The target is a DNA binding domain-containing protein of the excisionase family, from Rhodobacterales, and the sequence used here may be just one domain of it.

Target sequence: MSHQPHNSQRKAKSATEHPTAKHGDVLLTVKEVAELDRCSEKTVRRAIDAGHLKCIRVGPNGRLIRIRKADHAAYRYAHTM

The site centres on the target's last helix, from Lys69 to Thr80, with the loop residues Arg68 and Met81 at either end. It also takes in the loop around His23, Gly24 and Asp25, and the charged pair Asp37 and Arg38. Facing it is a 91-residue minibinder that makes contact mainly through its first two helices.

Starting binder: SSYEERRRKAIPEVRELIREARRTGSATTILAVARIAIEAARRRGDLERARRYQRYLEANANGRGAVLDLKNPEGRRIFDEMAALIEVALQ

A model of the two together, with the target as the first chain:
Amino acid sequence: MSHQPHNSQRKAKSATEHPTAKHGDVLLTVKEVAELDRCSEKTVRRAIDAGHLKCIRVGPNGRLIRIRKADHAAYRYAHTM
Amino acid sequence: SSYEERRRKAIPEVRELIREARRTGSATTILAVARIAIEAARRRGDLERARRYQRYLEANANGRGAVLDLKNPEGRRIFDEMAALIEVALQ
Repeated sequence: MSHQPHNSQRKAKSATEHPTAKHGDVLLTVKEVAELDRCSEKTVRRAIDAGHLKCIRVGPNGRLIRIRKADHAAYRYAHTM
Repeated sequence: SSYEERRRKAIPEVRELIREARRTGSATTILAVARIAIEAARRRGDLERARRYQRYLEANANGRGAVLDLKNPEGRRIFDEMAALIEVALQ
């Protein structure tokens, strides 16, 4: 029985979907970006290091990388050249 | 080719981003659109426009009564200009 709550109880709240997040604010991992762009994670990391792809560093030691979906879209635009 | 495939995928995403910004007014989405508009202006050699858009983006990031606020008629006018420039660049 659905309450129209997008099945919010089906999994951990922070997995892959954010019930209150807008599409552009959704956070992607380096692996997810690589899968979306059909490239290696190394390619994604190079784009970040080169300043072409904006990212957020998170976690206690800043080693975790997250990419906003909106920033990924802007990156894809720039790489259509 | 890989280039043509990436371009084909990017076009609908950029248009969706513009629609999402209009629908939601999300600051993050508006700023992403602004970055795309800056790149489009730069590629066209309109460096004055690119510089101006960069200033708007920086003001928004600092949280100072930002020009790129779609509740503000001036902000909407600037955003629409950005969207129009991007549409030309996508053609």

All structures and binding outcomes here are in silico predictions, not measurements. Each variant is built on and compared with the baseline, meaning the best design so far.

## Position 3 in helix 1

Does Y3F reduce the binder's affinity for the target? No, predicted affinity seems steady. The binder's Tyr3 only grazes the target's Thr80. Phenylalanine keeps the ring, drops the hydroxyl and rests more fully against Thr80, but the closer contact brings no clear benefit. The starting design remains the baseline.

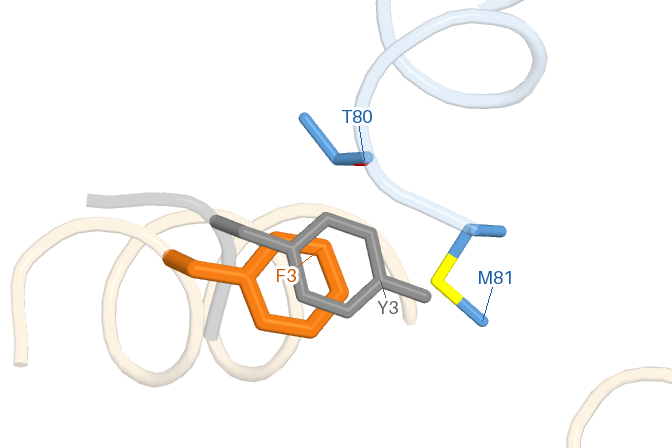
Y3F beside the target's Thr80 and Met81, with the old side chain in gray, the new one in orange and target residues in blue. Throughout, dashed lines are the polar contacts of just the one model drawn; only those that persist from model to model count as bonds in the text.

## Position 28 in helix 2

Could T28Y strengthen the binder's hold on the target? No, modelled binding likely stays level. The binder's Thr28 hydrogen-bonds to the target's Asp25 and lies against Arg68. Tyrosine keeps the Arg68 contact but gives up that bond, and the binder's Glu20 loses its bond to the backbone of the target's His23. These losses appear tolerable, though the swap is not kept.

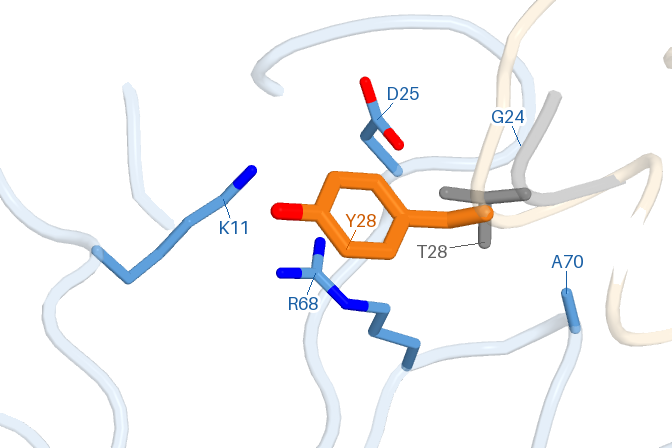
T28Y with the target's Gly24, Asp25, Arg68 and Ala70.

## Positions 13 and 36

Is the design a weaker binder than the baseline after E13D+I36Y? Yes, it is predicted to bind worse. In the baseline, the binder's Glu13 forms a salt bridge with the target's Arg76, while Ile36 nestles against the target's Ala74 and Tyr77.

The variant cannot be placed reliably on the target, so its contacts are unknown. Aspartate has less reach than glutamate, and tyrosine may crowd the space that isoleucine fills, but this pair cannot separate the two effects. Both swaps are dropped.

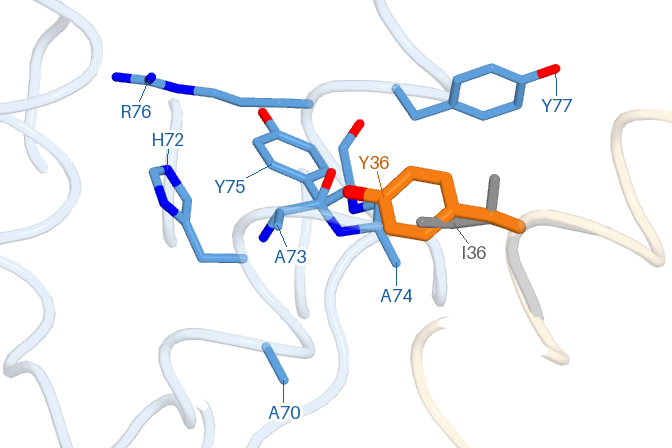
I36Y laid onto the earlier design's pose, near the target's Ala73, Ala74 and Tyr77.

## Positions 39 and 40

What would you anticipate from E39I+A40V? A decline in predicted binding. The binder's Glu39 leans on the target's Tyr77, and Ala40 sits at the edge of the same residue. Both replacements branch close to the backbone, which can be awkward in a tightly packed helix. With no dependable model of the new complex, neither can be singled out, and the baseline stands.

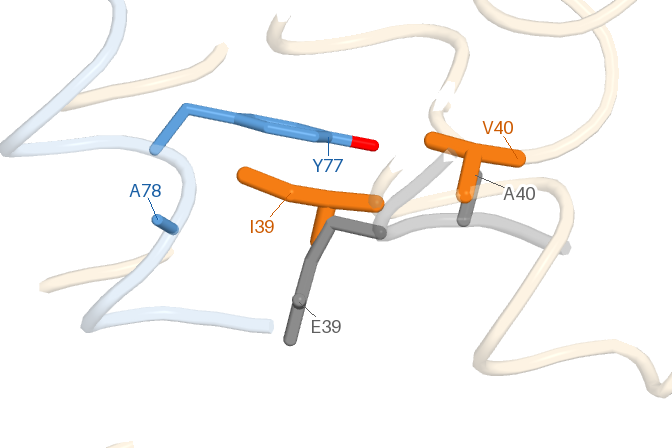
E39I+A40V next to the target's Tyr77 and Ala78.

## Glycine at position 40

Does A40G lower affinity for the target? Yes, computed affinity seems to decrease. The binder's Ala40 makes only glancing contact with the target's Tyr77, and the variant yields no trustworthy bound structure, so contacts explain little. Glycine removes a methyl group and makes the backbone more flexible, which may loosen helix 2. Alanine stays.

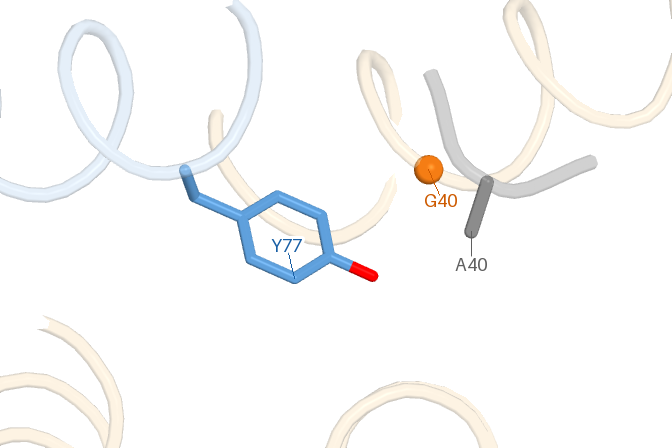
A40G beside the target's Tyr77.

## Glutamate at position 9

Could K9E boost binding? Yes, and the predicted gain is large. The binder's Lys9 holds a positive charge close to the target's Arg38, which is also positive. Glutamate reverses that charge and forms salt bridges with Arg38 and Arg76. Nearby, the binder's Glu5 now touches and pairs with Arg38, and its Arg6 hydrogen-bonds to the backbone of the target's Asp37.

The gain could come from removing repulsion, adding attraction or both. K9E is carried forward into the new baseline.

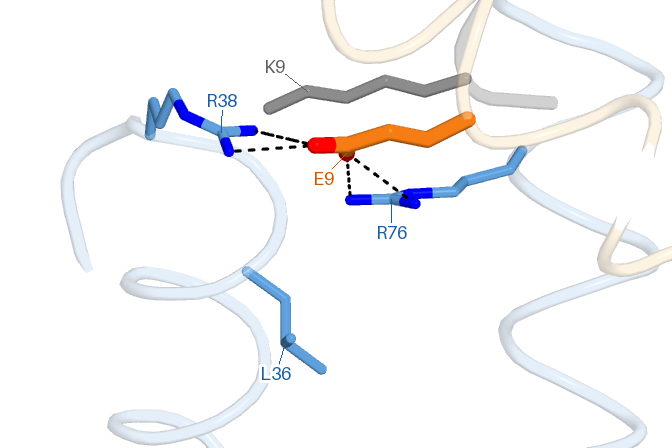
K9E with the target's Leu36, Arg38 and Arg76.

## Valine at position 40

Does A40V leave the binder worse off than the new baseline? Yes, it is expected to bind far worse. The binder's Ala40 just brushes the target's Tyr77, and with valine there is no reliable placement to inspect. Since glycine also fares poorly, this position seems to need a residue that is both small and comfortable in a helix. The valine may well account for the decline with E39I+A40V too, and it is set aside.

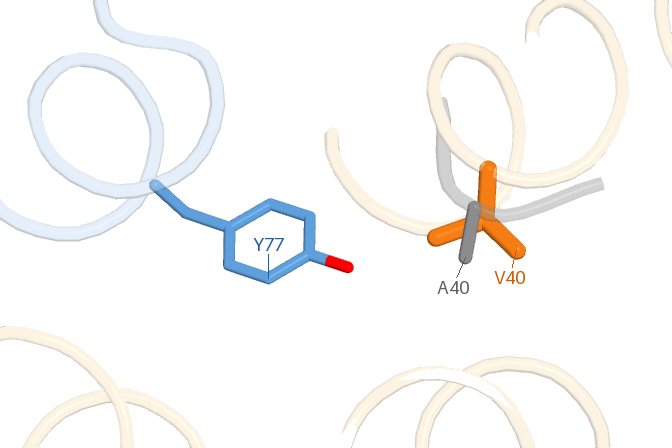
A40V beside the target's Tyr77.

## Positions 10 and 28

If you tried A10V+T28S, what would you expect? A large improvement in modelled binding. The binder's Ala10 reaches only the target's Met81, whereas valine fits against Arg76, Tyr77, Thr80 and Met81. In helix 2, Ser28 keeps the contact with the target's Arg68 and makes a hydrogen bond to Asp25 that Thr28 lacks in this baseline.

The gain comes even though the binder's Glu5 loses its hold on the target's Arg38, and the binder's Arg6 now sits near the like charges of Arg38 and Arg76. Fuller nonpolar packing by valine is a plausible cause, but neither swap is tested alone. Both join K9E in the baseline.

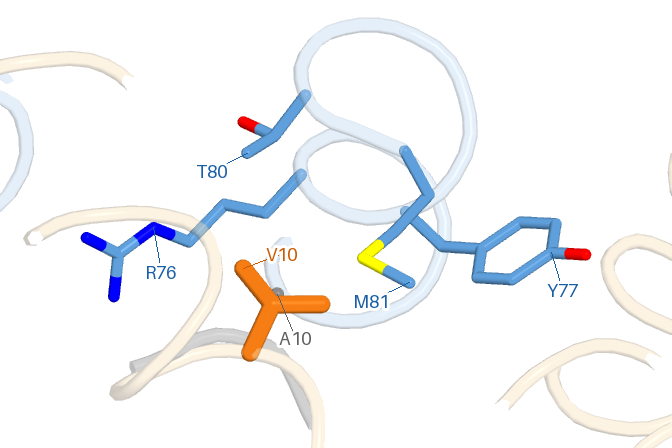
A10V among the target's Arg76, Tyr77, Thr80 and Met81.

## Histidine at position 9

Does E9H cost the binder affinity? No, affinity seems to hold in the prediction. The salt bridges from the binder's Glu9 to the target's Arg38 and Arg76 disappear, and histidine finds no lasting partner. Meanwhile, the binder's Arg6 leaves those arginines and trades its backbone bond with the target's Asp37 for one with Thr80. The binder's Tyr3 and Arg43 gain contacts with the target's Met81 and Tyr77, respectively.

This suggests that much of the benefit of K9E lies in removing lysine, although the new contacts may also compensate. Glu9 is retained.

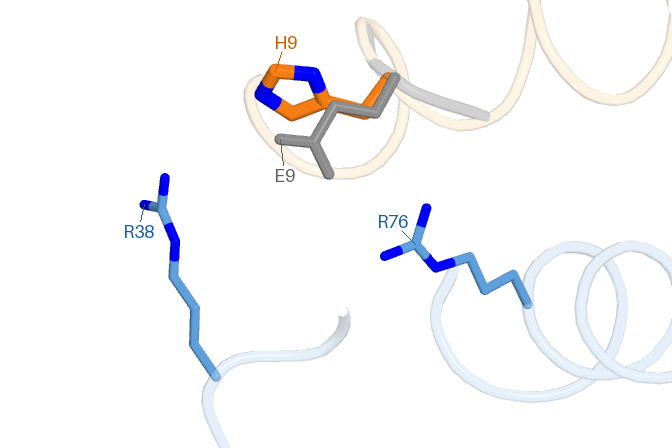
E9H facing the target's Arg38 and Arg76.

## Positions 32 and 35

Could A32R+R35Y tighten the interaction? No, predicted binding falls sharply. The binder's Ala32 sits against the target's Ala70, while Arg35 only skims the target's Lys54 and Ala74 in this baseline. No convincing bound arrangement emerges for the variant. Facing alanines let helices approach closely, so arginine may simply not fit, though Tyr35 could contribute as well. Neither swap is kept.

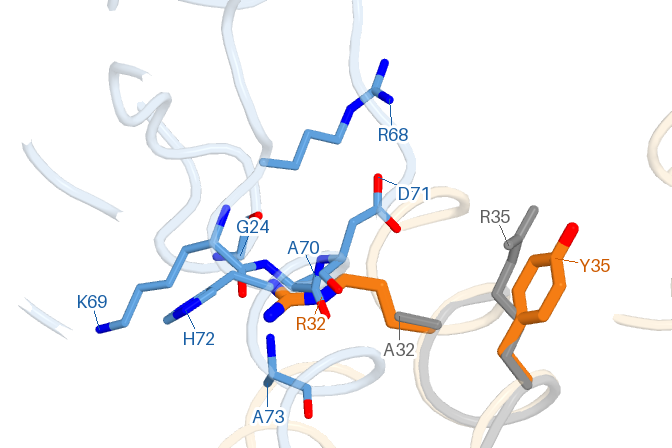
A32R+R35Y laid onto the earlier design's pose, near the target's Arg68, Ala70 and Asp71.

## Positions 3 and 6

Is the binder any weaker after Y3F+R6A? No, it is computed to bind about the same. At binder position 3, either ring makes only faint contact with the target's Thr80. Alanine at position 6 still touches Thr80, but sheds arginine's packing and backbone hydrogen bond with the target's Asp37, along with its closeness to Arg38 and Arg76. Lost contact and relieved repulsion may roughly cancel. The baseline is unchanged.

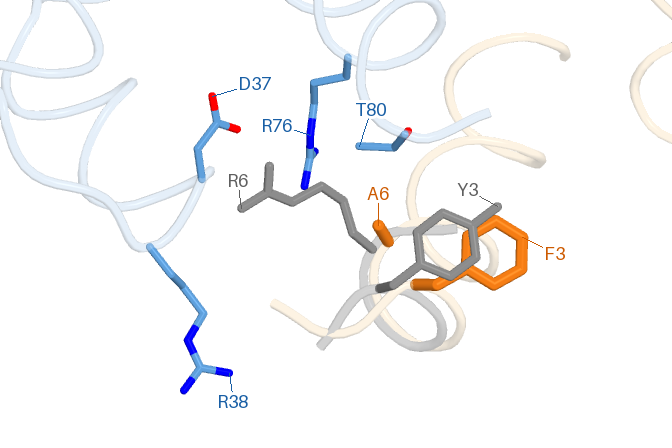
Y3F+R6A with the target's Asp37, Arg38, Arg76 and Thr80.

## Positions 26 and 32

What outcome would you anticipate for S26L+A32H? A steep decline in predicted binding. Ser26, in a binder loop, hydrogen-bonds to the target's Asp25, which a leucine side chain cannot do. Histidine puts a ring where the binder's small Ala32 meets the target's Ala70. The new complex is too uncertain to show which matters, but crowding at position 32 would fit both this result and A32R+R35Y. The pair is discarded.

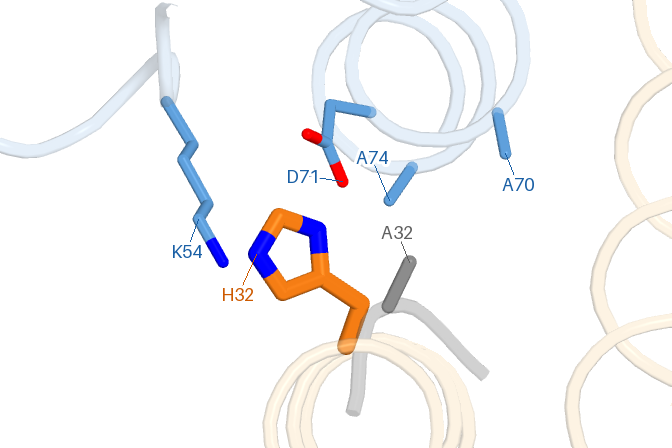
A32H near the target's Lys54, Ala70, Asp71 and Ala74.

## Positions 6 and 9

Does R6W+E9L reduce affinity? Yes, modelled affinity seems to drop a long way. The binder's Trp6 lies against the target's Arg76 and Thr80 but lacks arginine's bond to the Asp37 backbone. Leucine at binder position 9 forfeits the salt bridges and makes no stable contact in return. The binder's Val10 and Ile11 also lose touch with the target's Met81.

Because E9H loses the same salt bridges without clear cost, their absence alone is an unlikely explanation. Disturbed packing along helix 1 may matter more. Neither swap goes forward.

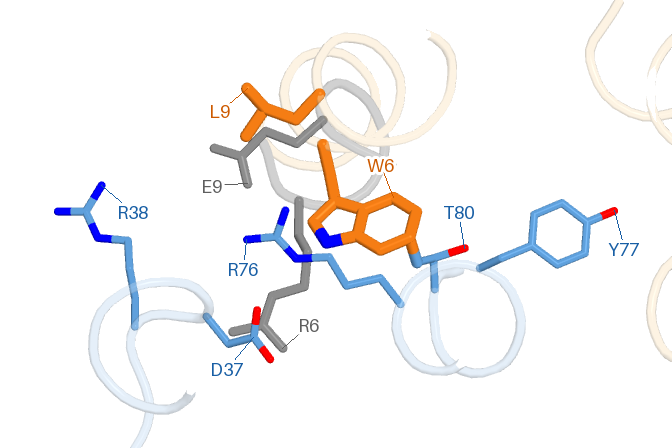
R6W+E9L with the target's Asp37, Arg38, Arg76 and Thr80.

## Positions 17 and 32

Could L17Y+A32Y improve the binder's grip? No, it is predicted to weaken binding greatly. The binder's Leu17 and Ala32 both rest on the target's Ala70. In the variant, Tyr17 meets the target's His23 and Ala73, while Tyr32 touches His23, Gly24 and Ala70 and hydrogen-bonds to the Gly24 backbone.

Those new contacts come with a shift of the whole binder, which parts its Val10 from the target's Met81 and its Val14 from Tyr77. The rings seem to make room for themselves at the expense of packing elsewhere. The baseline stays.

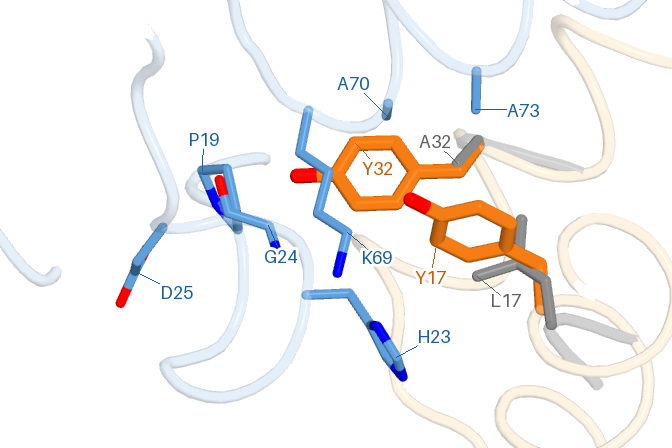
L17Y+A32Y with the old binder laid onto the new pose, near the target's His23, Gly24, Ala70 and Ala73.

## Positions 6 and 39

Is the R6W+E39Q variant a poorer binder than the baseline? Yes, it binds worse in the prediction. The binder's Gln39 touches the target's Tyr77 and Ala78 just as glutamate does. Tryptophan at position 6 gives up the target's Asp37, lies on Arg76 and hydrogen-bonds to Thr80. Once again the binder's Val10 loses the target's Met81, a possible cause that cannot be assigned to either swap. Both are left behind.

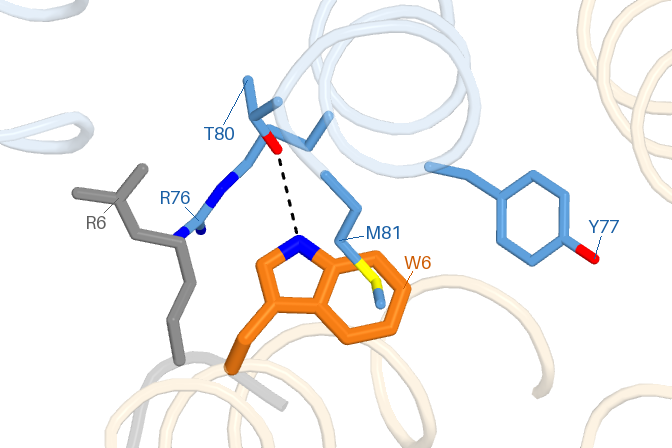
R6W with the old binder laid onto the new pose, beside the target's Arg76, Tyr77, Thr80 and Met81.

## Positions 29 and 39

What would you expect T29L+E39V to do? The prediction is an improvement in binding. The binder's Thr29 hardly reaches the target's Gly24, Asp25 and Ala70, whereas the longer, nonpolar leucine settles against His23 and Gly24. Valine at binder position 39 keeps the contacts with the target's Tyr77 and Ala78 without carrying a charge. The binder's Glu13 also gains contact with the target's Ala73, and its Leu17 with His23.

Better coverage of the loop and a more hydrophobic partner for Tyr77 could each help. The two swaps enter the baseline together.

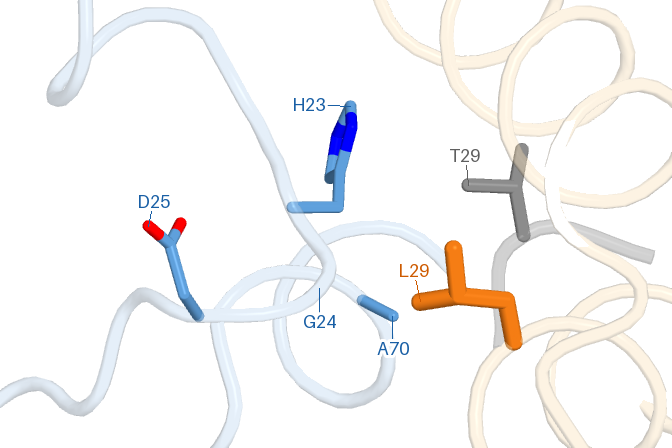
T29L with the target's His23, Gly24, Asp25 and Ala70.

## Aspartate at position 13

Does E13D weaken the binder's affinity? No, computed affinity seems steady. The shorter acid keeps the salt bridge with the target's Arg76 but no longer touches Ala73. Elsewhere, the binder's Ser26 and Ser28 gain hydrogen bonds to the target's Asp25, while some helix 1 packing around the target's Thr80 and Met81 is lost or rearranged.

This points to I36Y as the likelier problem in E13D+I36Y, although the baseline has since changed. Glu13 stays.

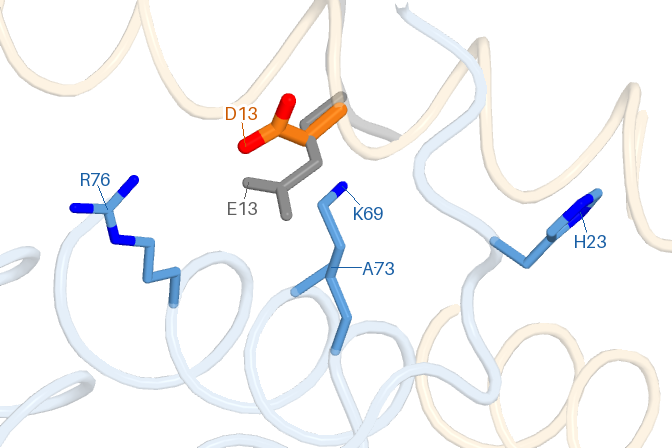
E13D near the target's His23, Lys69, Ala73 and Arg76.

## Tryptophan at position 6

Could R6W on its own boost binding? No, predicted binding likely stays level. Replacing the binder's Arg6 removes a positive charge near the target's Arg76, and tryptophan spreads across Asp37, Arg76 and Thr80, hydrogen-bonding to the last. However, the binder's Val10 loses the target's Tyr77 and Thr80, and its Ile11 loses Met81. The ring appears to trade one set of contacts for another, and it is not adopted.

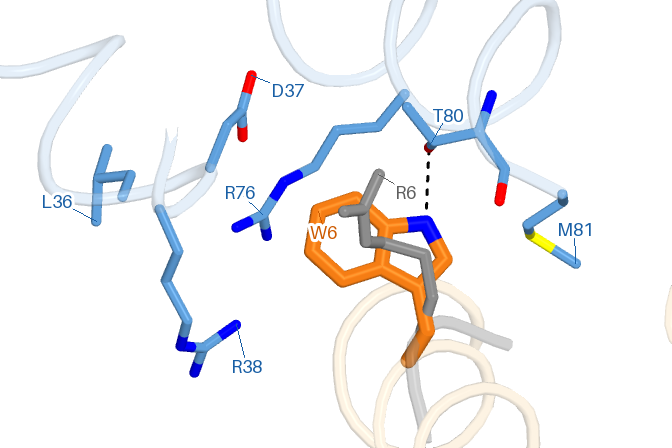
R6W among the target's Asp37, Arg38, Arg76, Thr80 and Met81.

## What this target wants

The best design overall is K9E+A10V+T28S+T29L+E39V. It is predicted to bind far better than the start, with a confidently modelled interface.

Final binder: SSYEERRREVIPEVRELIREARRTGSASLILAVARIAIVAARRRGDLERARRYQRYLEANANGRGAVLDLKNPEGRRIFDEMAALIEVALQ

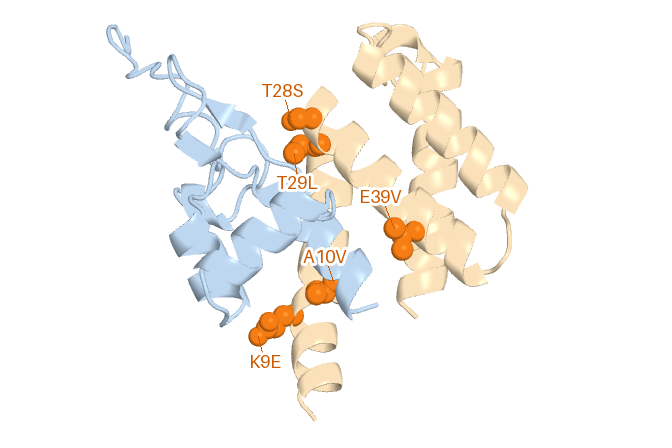
The whole final complex, with the target in pale blue, the binder in pale orange and side chains that differ from the start as orange spheres.

The predictions favor compact nonpolar side chains along the target's last helix. The binder's Val10, Ile11, Val14, Ile36 and Val39 cover the patch around the target's Tyr77 and Met81. At the other end, the binder's Leu17 and Leu29 meet the His23 loop, Glu20 hydrogen-bonds to it, and Ser28 rests on the target's Arg68. The support for the swaps at binder positions 10, 28, 29 and 39 comes from pairs, so their individual shares are uncertain.

Near the target's Arg38 and Arg76, the predictions favor glutamate over lysine at binder position 9, with histidine doing about as well as glutamate. Either acid serves at position 13. The binder's Arg35 pairs with the target's Asp71, and its Arg43 bonds to the backbone at Ala78 and Met81. Binder positions 3 and 6 tolerate some change, though Trp6 brings no net gain.

The main thing to avoid appears to be bulk where the helices meet. The predictions favor alanine at binder position 40 over both glycine and valine. Every variant that enlarges Ala32 or Ile36 also fares worse, although each carries a second swap. Extra contacts seem most useful when they leave the packing around the target's Ala70, Tyr77 and Met81 intact.